The starting design is a 121-residue nanobody that lays all three CDR loops and part of its framework against small ribosomal subunit protein uS8 from the Parcubacteria group. Every structure and effect described here comes from a model, and none has been checked at the bench.

Target sequence: MTDPIADMLTRIKNAYAVKKETVSVPYSKFKYALAQVLGKEGFVMEVERKGRGVKRTIAIKLNYVEGEPAVTNFKRISKPGQRTYSGYSEISKHRRGRGMAILSTPQGLLTDKEARKNKIGGEILCEIW

Starting nanobody: QVQLQESGGGLVQPGGSLRLSCAASGRISSDYYMSWFRQAPGKEREFVAVASWGGDITFYADSVQGRFTVSRDDAKNTVYLQMNSLKPEDTAVYYCAILSVYAASIDDAYWGQGTQVTVSS

Modelled complex:
């Protein structure tokens, strides 16, 4: 309820744990963009908007490689009550060598790699490995 | 709809200082980045500085770190850029930008028209 990003990540994680092929979450423009980043990076396969009006959802097709989930875990970093910001050169200290991070920045939603390339920091939303 | 107006640009000698202002009008929600970008002739637009929502967190491009200070006055919907120890390579059109922290892309940003800063002898 108070953290729609955490809700989406939890639904995806739980769907992987039970080996579902798809998972559905309530739509928002920002969640859809975040899901699309996950798709582009291979953590999920396909991301589609479904339905109309207030009942719109995001349908996310999960990615399994040789029967195993493409994602080991998601970690919600910056929360509404405890926001976490990082400069572009400091992002890797938050990951401890795991996967990647996704940031909200003055240039929009970026991966840690894109943030370093663009030399721009921001709010660390989550880590994925 | 948000409209942005930059001011404070001009011609200055190397080592000099300028203070840029950008006033935003229109309705703005509480969760915005207020940023400065610049574009020199023949170059791509580049990030300069940002003040996060609430103003506690600032980030700077490496080329301006220690010389420029960004600040914001949320009561006036205004962001400032104090530019000290100016160098000829700081010559550019400086743009103010506002982007929601929940925006997916820079394409959702509001941009000012820009203000020219020229640093020359």
């Amino acid at each position: 309820m108070t953290d729609p990003i955490a809700d989406m990540l939890t639904r995806i994680k739980n769907a992987y744990a039970v080996k579902k092929e798809t998972v559905s979450v309530p739509y928002s423009k920002f969640k859809y963009a975040l899901a699309q980043v996950l798709g582009k990076e291979g953590f999920v396969m396909e991301v589609e908007r479904k339905g109309r009006g207030v009942k719109r959802t995001i349908a996310i097709k999960l990615n399994y490689v040789e029967g195993e989930p493409a994602v080991t875990n998601f970690k919600r970093i910056s929360k509404p009550g405890q926001r976490t910001y990082s400069g572009y050169s400091e992002i890797s200290k938050h990951r401890r060598g795991r996967g990647m991070a996704i940031l909200s920045t003055p240039q929009g939603l970026l991966t840690d790699k894109e943030a370093r390339k663009n030399k721009i920091g921001g709010e660390i939303l989550c880590e994925i490995w | 709809q948000v409209q942005l107006q930059e001011s404070g640009g001009g011609l200055v000698q190397p080592g000099g200082s300028l203070r840029l202002s950008c006033a935003a009008s229109g309705r703005i929600s509480s969760d915005y980045y207020m940023s400065w970008f610049r574009q020199a002739p023949g170059k791509e637009r580049e990030f300069v500085a940002v003040a996060s929502w609430g103003g506690d967190i600032t980030f700077y491009a490496d080329s301006v770190q220690g010389r420029f200070t960004v600040s914001r006055d949320d009561a006036k919907n205004t962001v400032y850029l104090q530019m000290n120890s100016l160098k000829p390579e700081d010559t550019a059109v400086y743009y103010c930008a506002i982007l929601s922290v929940y925006a997916a892309s820079i394409d959702d940003a509001y941009w000012g028209q820009g203000t020219q800063v020229t640093v020359s002898s």

Numbering runs sequentially along each chain, not by an antibody scheme. At the centre of the site is the target stretch from Ser104 to Gln107, surrounded by the binder's Tyr33, Phe37, Val50, Leu99, Val101 and Ile106. On one side, CDR2 covers target Tyr85. On the other, CDR3 reaches target Lys29 and Phe30 in a helix. This is our first parent, the best design so far, on which swaps are made.

Binding with Y33N+Y102D is predicted to worsen sharply. In the parent, binder Tyr33 hydrogen-bonds to target Ser104 and lies against Thr105 and Pro106, while binder Tyr102 touches target Phe30 and hydrogen-bonds to Arg83. The new design has no reliable placement. Trading two aromatic rings for short polar groups plausibly removes too much contact surface.

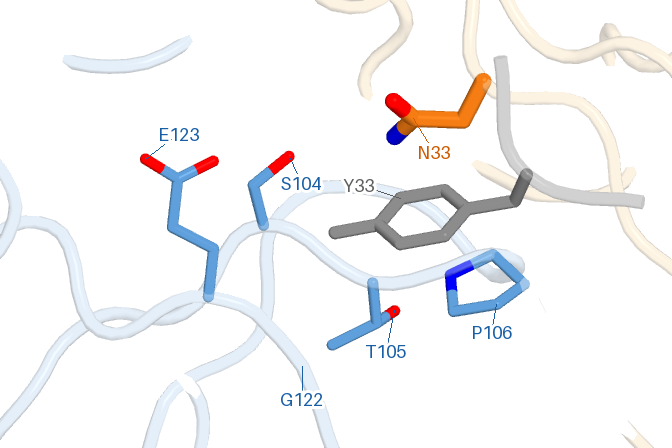
Y33N, with the old side chain in gray, the new one in orange, and target Ser104, Thr105, Pro106, Gly122 and Glu123 in blue. The close-ups each come from a single predicted structure, whose polar contacts are dashed; the description keeps to bonds found in a majority of the models.

With S52R+Y102D, predicted binding weakens. In CDR2, Arg52 adds a hydrogen bond to target Tyr85 but brings positive charge close to target Arg83. Binder Asp102 still touches target Phe30, yet Arg83 loses both its hydrogen bond from that position and its salt bridge with binder Asp31. The disruption around Arg83 may outweigh the new bond.

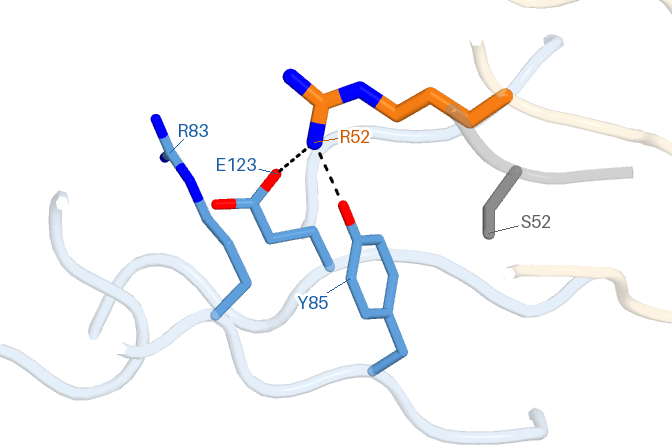
S52R beside target Arg83, Tyr85 and Glu123.

The swaps F59L+A103L leave the binder's modelled hold much looser. Phe59 in CDR2 normally spreads across target Tyr85, Ser86, Gly87 and Gly121, whereas Ala103 in CDR3 only grazes the target. Glycines leave backbone exposed, which can suit a flat ring better than a branched leucine. With no dependable structure for this design, though, either swap could be responsible.

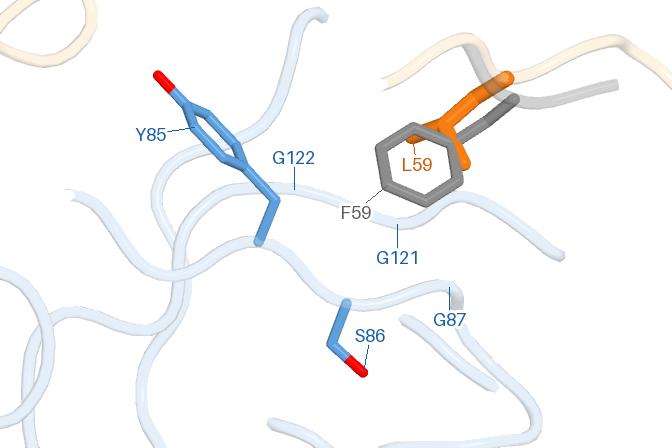
F59L with target Tyr85, Ser86, Gly87, Gly121 and Gly122.

Design D31L+F59W+A103Y is predicted to be strongly affinity-lowering. It removes the charge that pairs binder Asp31 with target Arg83 and enlarges two other side chains. The model cannot settle on a bound arrangement, so the lost salt bridge and crowding by the new rings both remain possible causes.

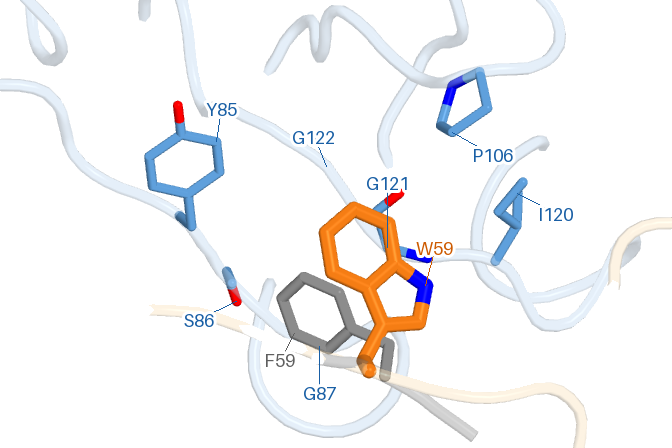
F59W among target Tyr85 to Gly87, Pro106 and Ile120 to Gly122.

Binding with F59N+A104F worsens in the model. In CDR3, Phe104 keeps the backbone hydrogen bond to target Leu109 and gains contact with target Ala33, Gln36 and Val37. Binder Asn59, however, only brushes target Gly121 and Gly122, giving up the ring's broad footprint. Target Arg83 also loses its bonds to binder Asp31 and Tyr102. The added surface apparently cannot pay for these losses.

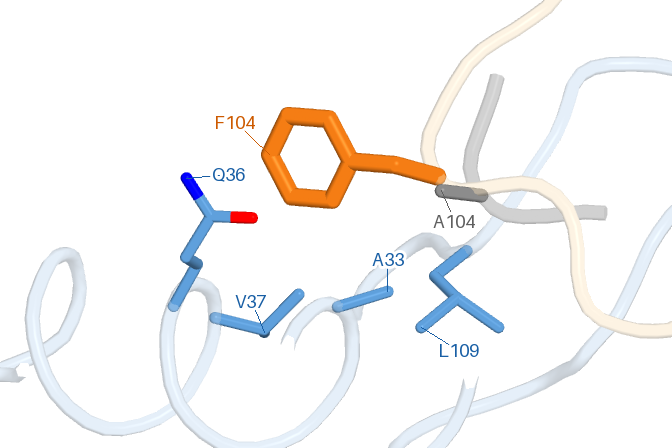
A104F with target Ala33, Gln36, Val37 and Leu109.

With Y33K+Y102F, computed binding weakens. Binder Lys33 hydrogen-bonds to target Ser104 and the Thr105 backbone but no longer lies snugly against Ser104. Binder Phe102 touches target Ile5 as well as Phe30, but lacks the hydroxyl that bonded to Arg83. Losing the ring at one position, the hydroxyl at the other, or both could explain the decline.

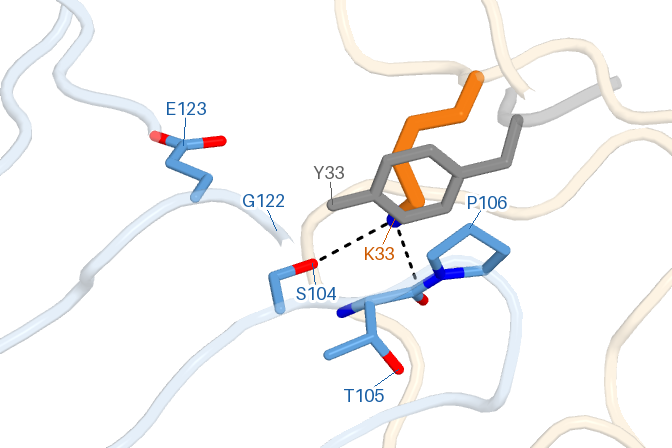
Y33K near target Ser104, Thr105 and Pro106.

After I57K+A103F, the expected grip on the target is far looser. Ile57 in CDR2 had offered a nonpolar surface to target Tyr85, and lysine puts a charge there. Phenylalanine adds bulk where binder Ala103 sat just within reach of target Phe30, Gly108 and Leu109. No trustworthy complex emerges to show which swap matters more.

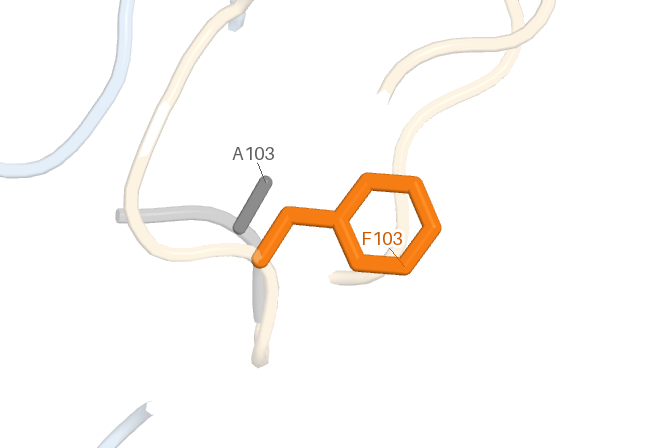
A103F, with no target residue near enough to be drawn.

Design F59H+L99Q+A104W comes out with much lower predicted affinity. Two hydrophobic binder residues become more polar: Phe59, and Leu99, which rests against target Pro106 and Gln107. Meanwhile a large indole replaces the methyl of binder Ala104. The placement is uncertain, so weaker hydrophobic contact is only a possible explanation.

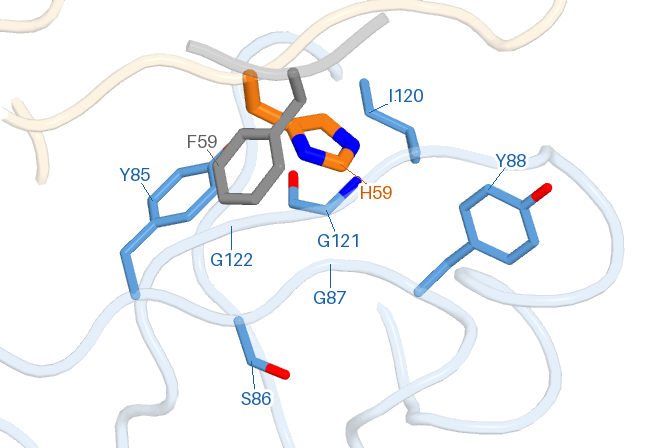
F59H alongside target Tyr85 to Tyr88 and Ile120 to Gly122.

Binding with I57V+F59Y+Y102R is predicted to improve. Binder Arg102 keeps the contact with target Phe30 and forms a salt bridge to Glu123, although it sits near the target's positive Arg76 and Arg83. Binder Val57 still meets target Tyr85, while binder Tyr59 narrows its footprint to target Ser86. The salt bridge is a likely contributor, but it is not tested alone. All three swaps pass into the new parent.

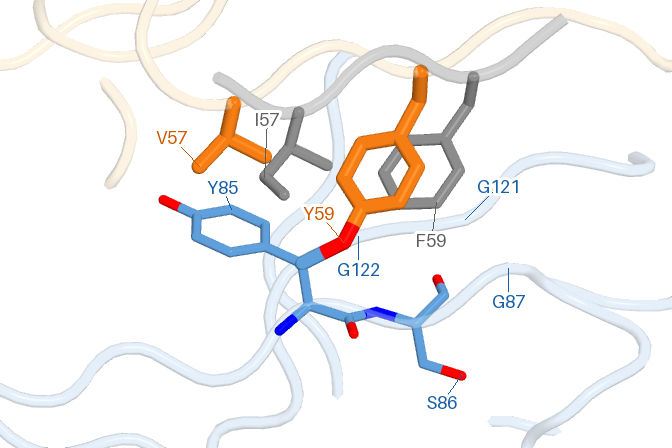
F59Y and I57V with target Tyr85, Ser86, Gly87, Gly121 and Gly122.

With D31L+I106V, modelled binding weakens greatly. In this parent, binder Asp31 only skims target Arg83, and leucine finds no lasting partner. Binder Val106 preserves both isoleucine's contact with target Gln107 and the backbone hydrogen bond to it. These small differences do not explain so large a drop.

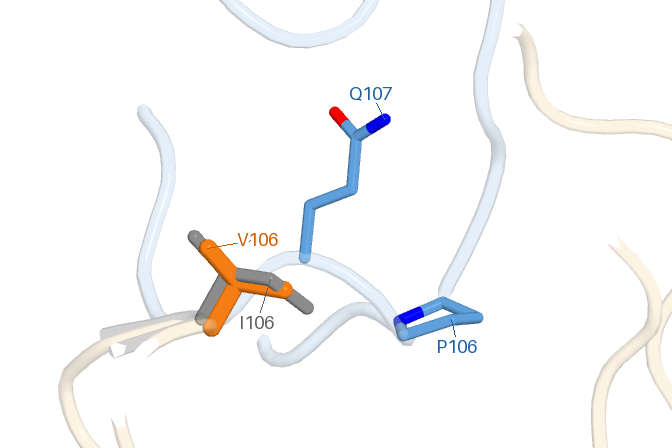
I106V next to target Pro106 and Gln107.

The swaps Y33W+Y59F make the predicted hold tighter. In CDR1, Trp33 retains tyrosine's contact with target Ser104 through Pro106 and extends to Tyr85 and Gly122. It still hydrogen-bonds to Ser104, while its backbone partner shifts from Ser104 to Thr105. The restored binder Phe59 again spreads over target Tyr85 to Gly87, plus Gly121 and Gly122. Together the rings seem to cover this surface more fully, and the design becomes the parent, keeping Val57 and Arg102.

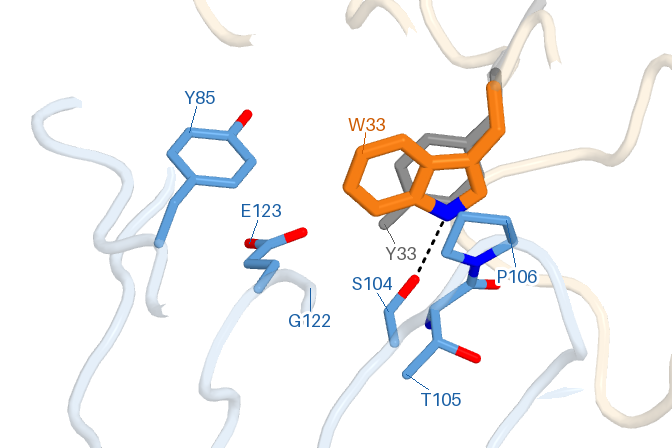
Y33W with target Tyr85, Ser104 to Pro106, Gly122 and Glu123.

Design W33Y+A103L+A104Y is computed to lose a great deal of affinity. It gives up tryptophan's wider reach and enlarges both neighbouring alanines in CDR3, leaving no convincing bound structure. Since binder Tyr33 was compatible with a defined complex in earlier parents, suspicion falls more on the added bulk.

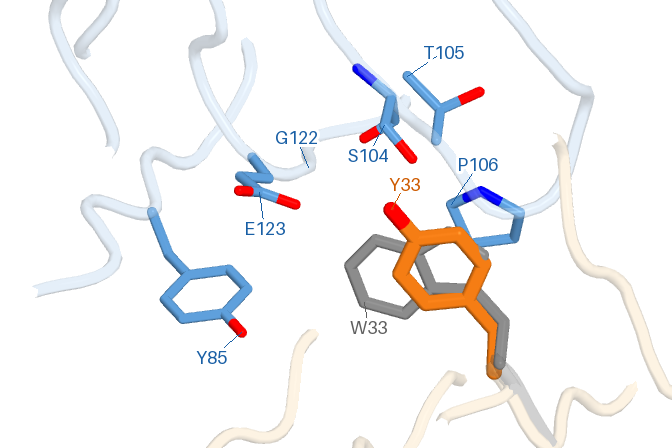
W33Y, overlaid on the parent's pose, with target Tyr85, Ser104 to Pro106, Gly122 and Glu123.

Binding with W33I+S35M is expected to worsen markedly. Isoleucine can supply neither the broad face of binder Trp33 nor its hydrogen bonds to target Ser104 and Thr105. Methionine lengthens binder Ser35, which made only glancing contact with target Pro106. A poorer fit at the centre is plausible, but the model cannot place this design with any assurance.

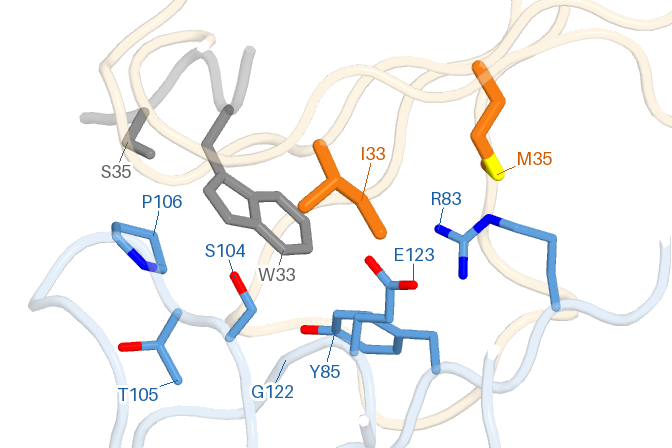
W33I and S35M with target residues including Arg83, Tyr85 and Ser104 to Pro106.

With L99N+V101F+R102W, predicted binding weakens severely. Binder Asn99 gains a hydrogen bond to the backbone of target Pro106, and binder Phe101 settles against target Ser104, Glu123 and Leu125. Binder Trp102 touches target Ile5 and Phe30, but the salt bridge is gone. Leaving target Glu123 beside a hydrophobic ring without its positive partner may cost more than the new contacts return.

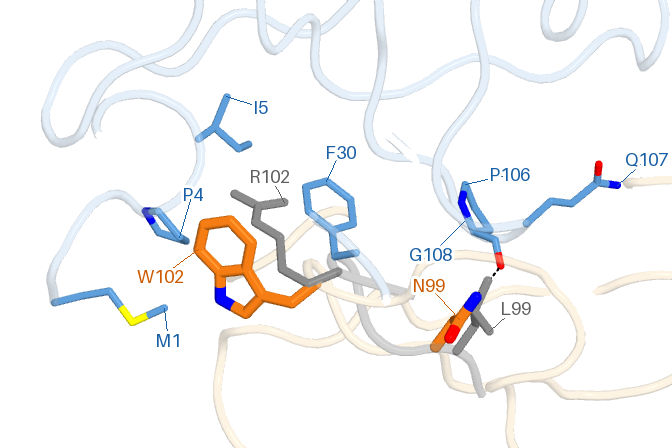
R102W and L99N with target residues including Ile5, Phe30, Pro106 and Gln107.

After L99M+D108K, the computed hold is much looser. Binder Met99 touches target Pro106 and Gln107 just as leucine did. At binder position 108, however, a salt bridge with target Lys29 turns into two neighbouring positive charges, and binder Trp33 also loses its hydrogen bond to target Ser104. Repulsion is the likelier cause, though the swaps are not separated.

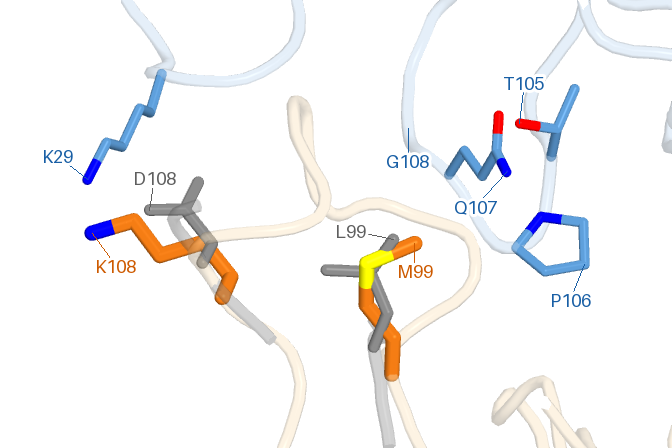
L99M and D108K with target Lys29 and Thr105 to Gly108.

Design S52N+I106L is predicted to be affinity-enhancing. Binder Asn52 lightly brushes target Tyr85, where the parent's serine had no stable contact. Binder Leu106 stays against target Gln107 but loses the backbone hydrogen bond. Elsewhere, binder Arg102 reaches target Ile5, and binder Leu99 slips away from Gln107. The contacts do not clearly account for the gain. Both swaps are kept.

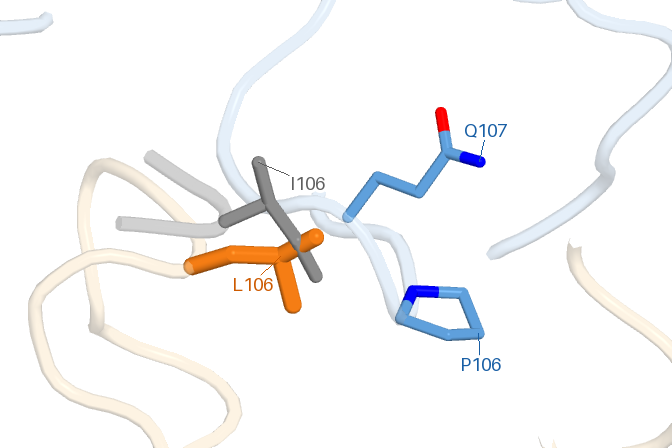
I106L beside target Pro106 and Gln107.

That design is the best overall. It carries Y33W+S52N+I57V+Y102R+I106L relative to the start, is predicted to bind far better, and has a confidently modelled interface.

Final nanobody: QVQLQESGGGLVQPGGSLRLSCAASGRISSDYWMSWFRQAPGKEREFVAVANWGGDVTFYADSVQGRFTVSRDDAKNTVYLQMNSLKPEDTAVYYCAILSVRAASLDDAYWGQGTQVTVSS

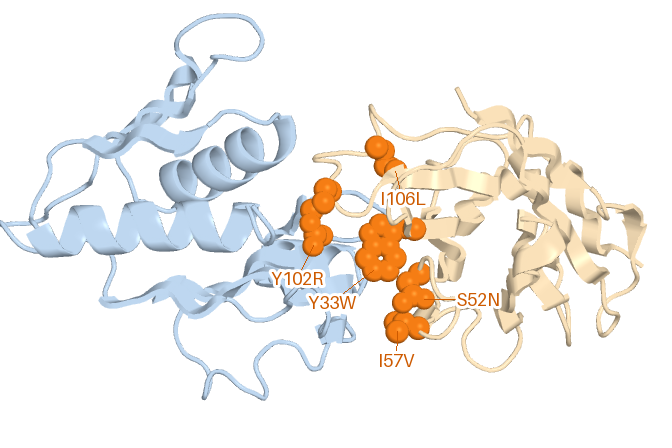
The whole final complex, with the target in pale blue, the binder in pale orange and side chains that differ from the start as orange spheres.

For this target, the predictions favor broad aromatic cover of Ser104 to Pro106 and the adjoining surface around Tyr85, Gly121 and Gly122. On the binder, that means tryptophan at 33 and phenylalanine at 59, with tyrosine workable at either. Aliphatic side chains complete the fit: Val57 against target Tyr85, Val50 and Leu99 against target Pro106, and Leu106 against target Gln107. Framework Phe37 and Phe47 add further cover, while the backbones of binder Val101 and Ala104 bond to target Ser104 and Leu109.

Around this core, the predictions favor complementary charges, pairing binder Arg102, Asp108, Asp31 and Asp62 with target Glu123, Lys29, Arg83 and Lys119, respectively. Binder position 52 does best with a small polar residue. The things to avoid on the binder are nonaromatic residues at 33, departures from phenylalanine or tyrosine at 59, bulk at 103 or 104, leucine at 31, and positive charge at 52 or 108. Because every design combines swaps, these are preferences inferred from combinations, and no single swap's contribution is established.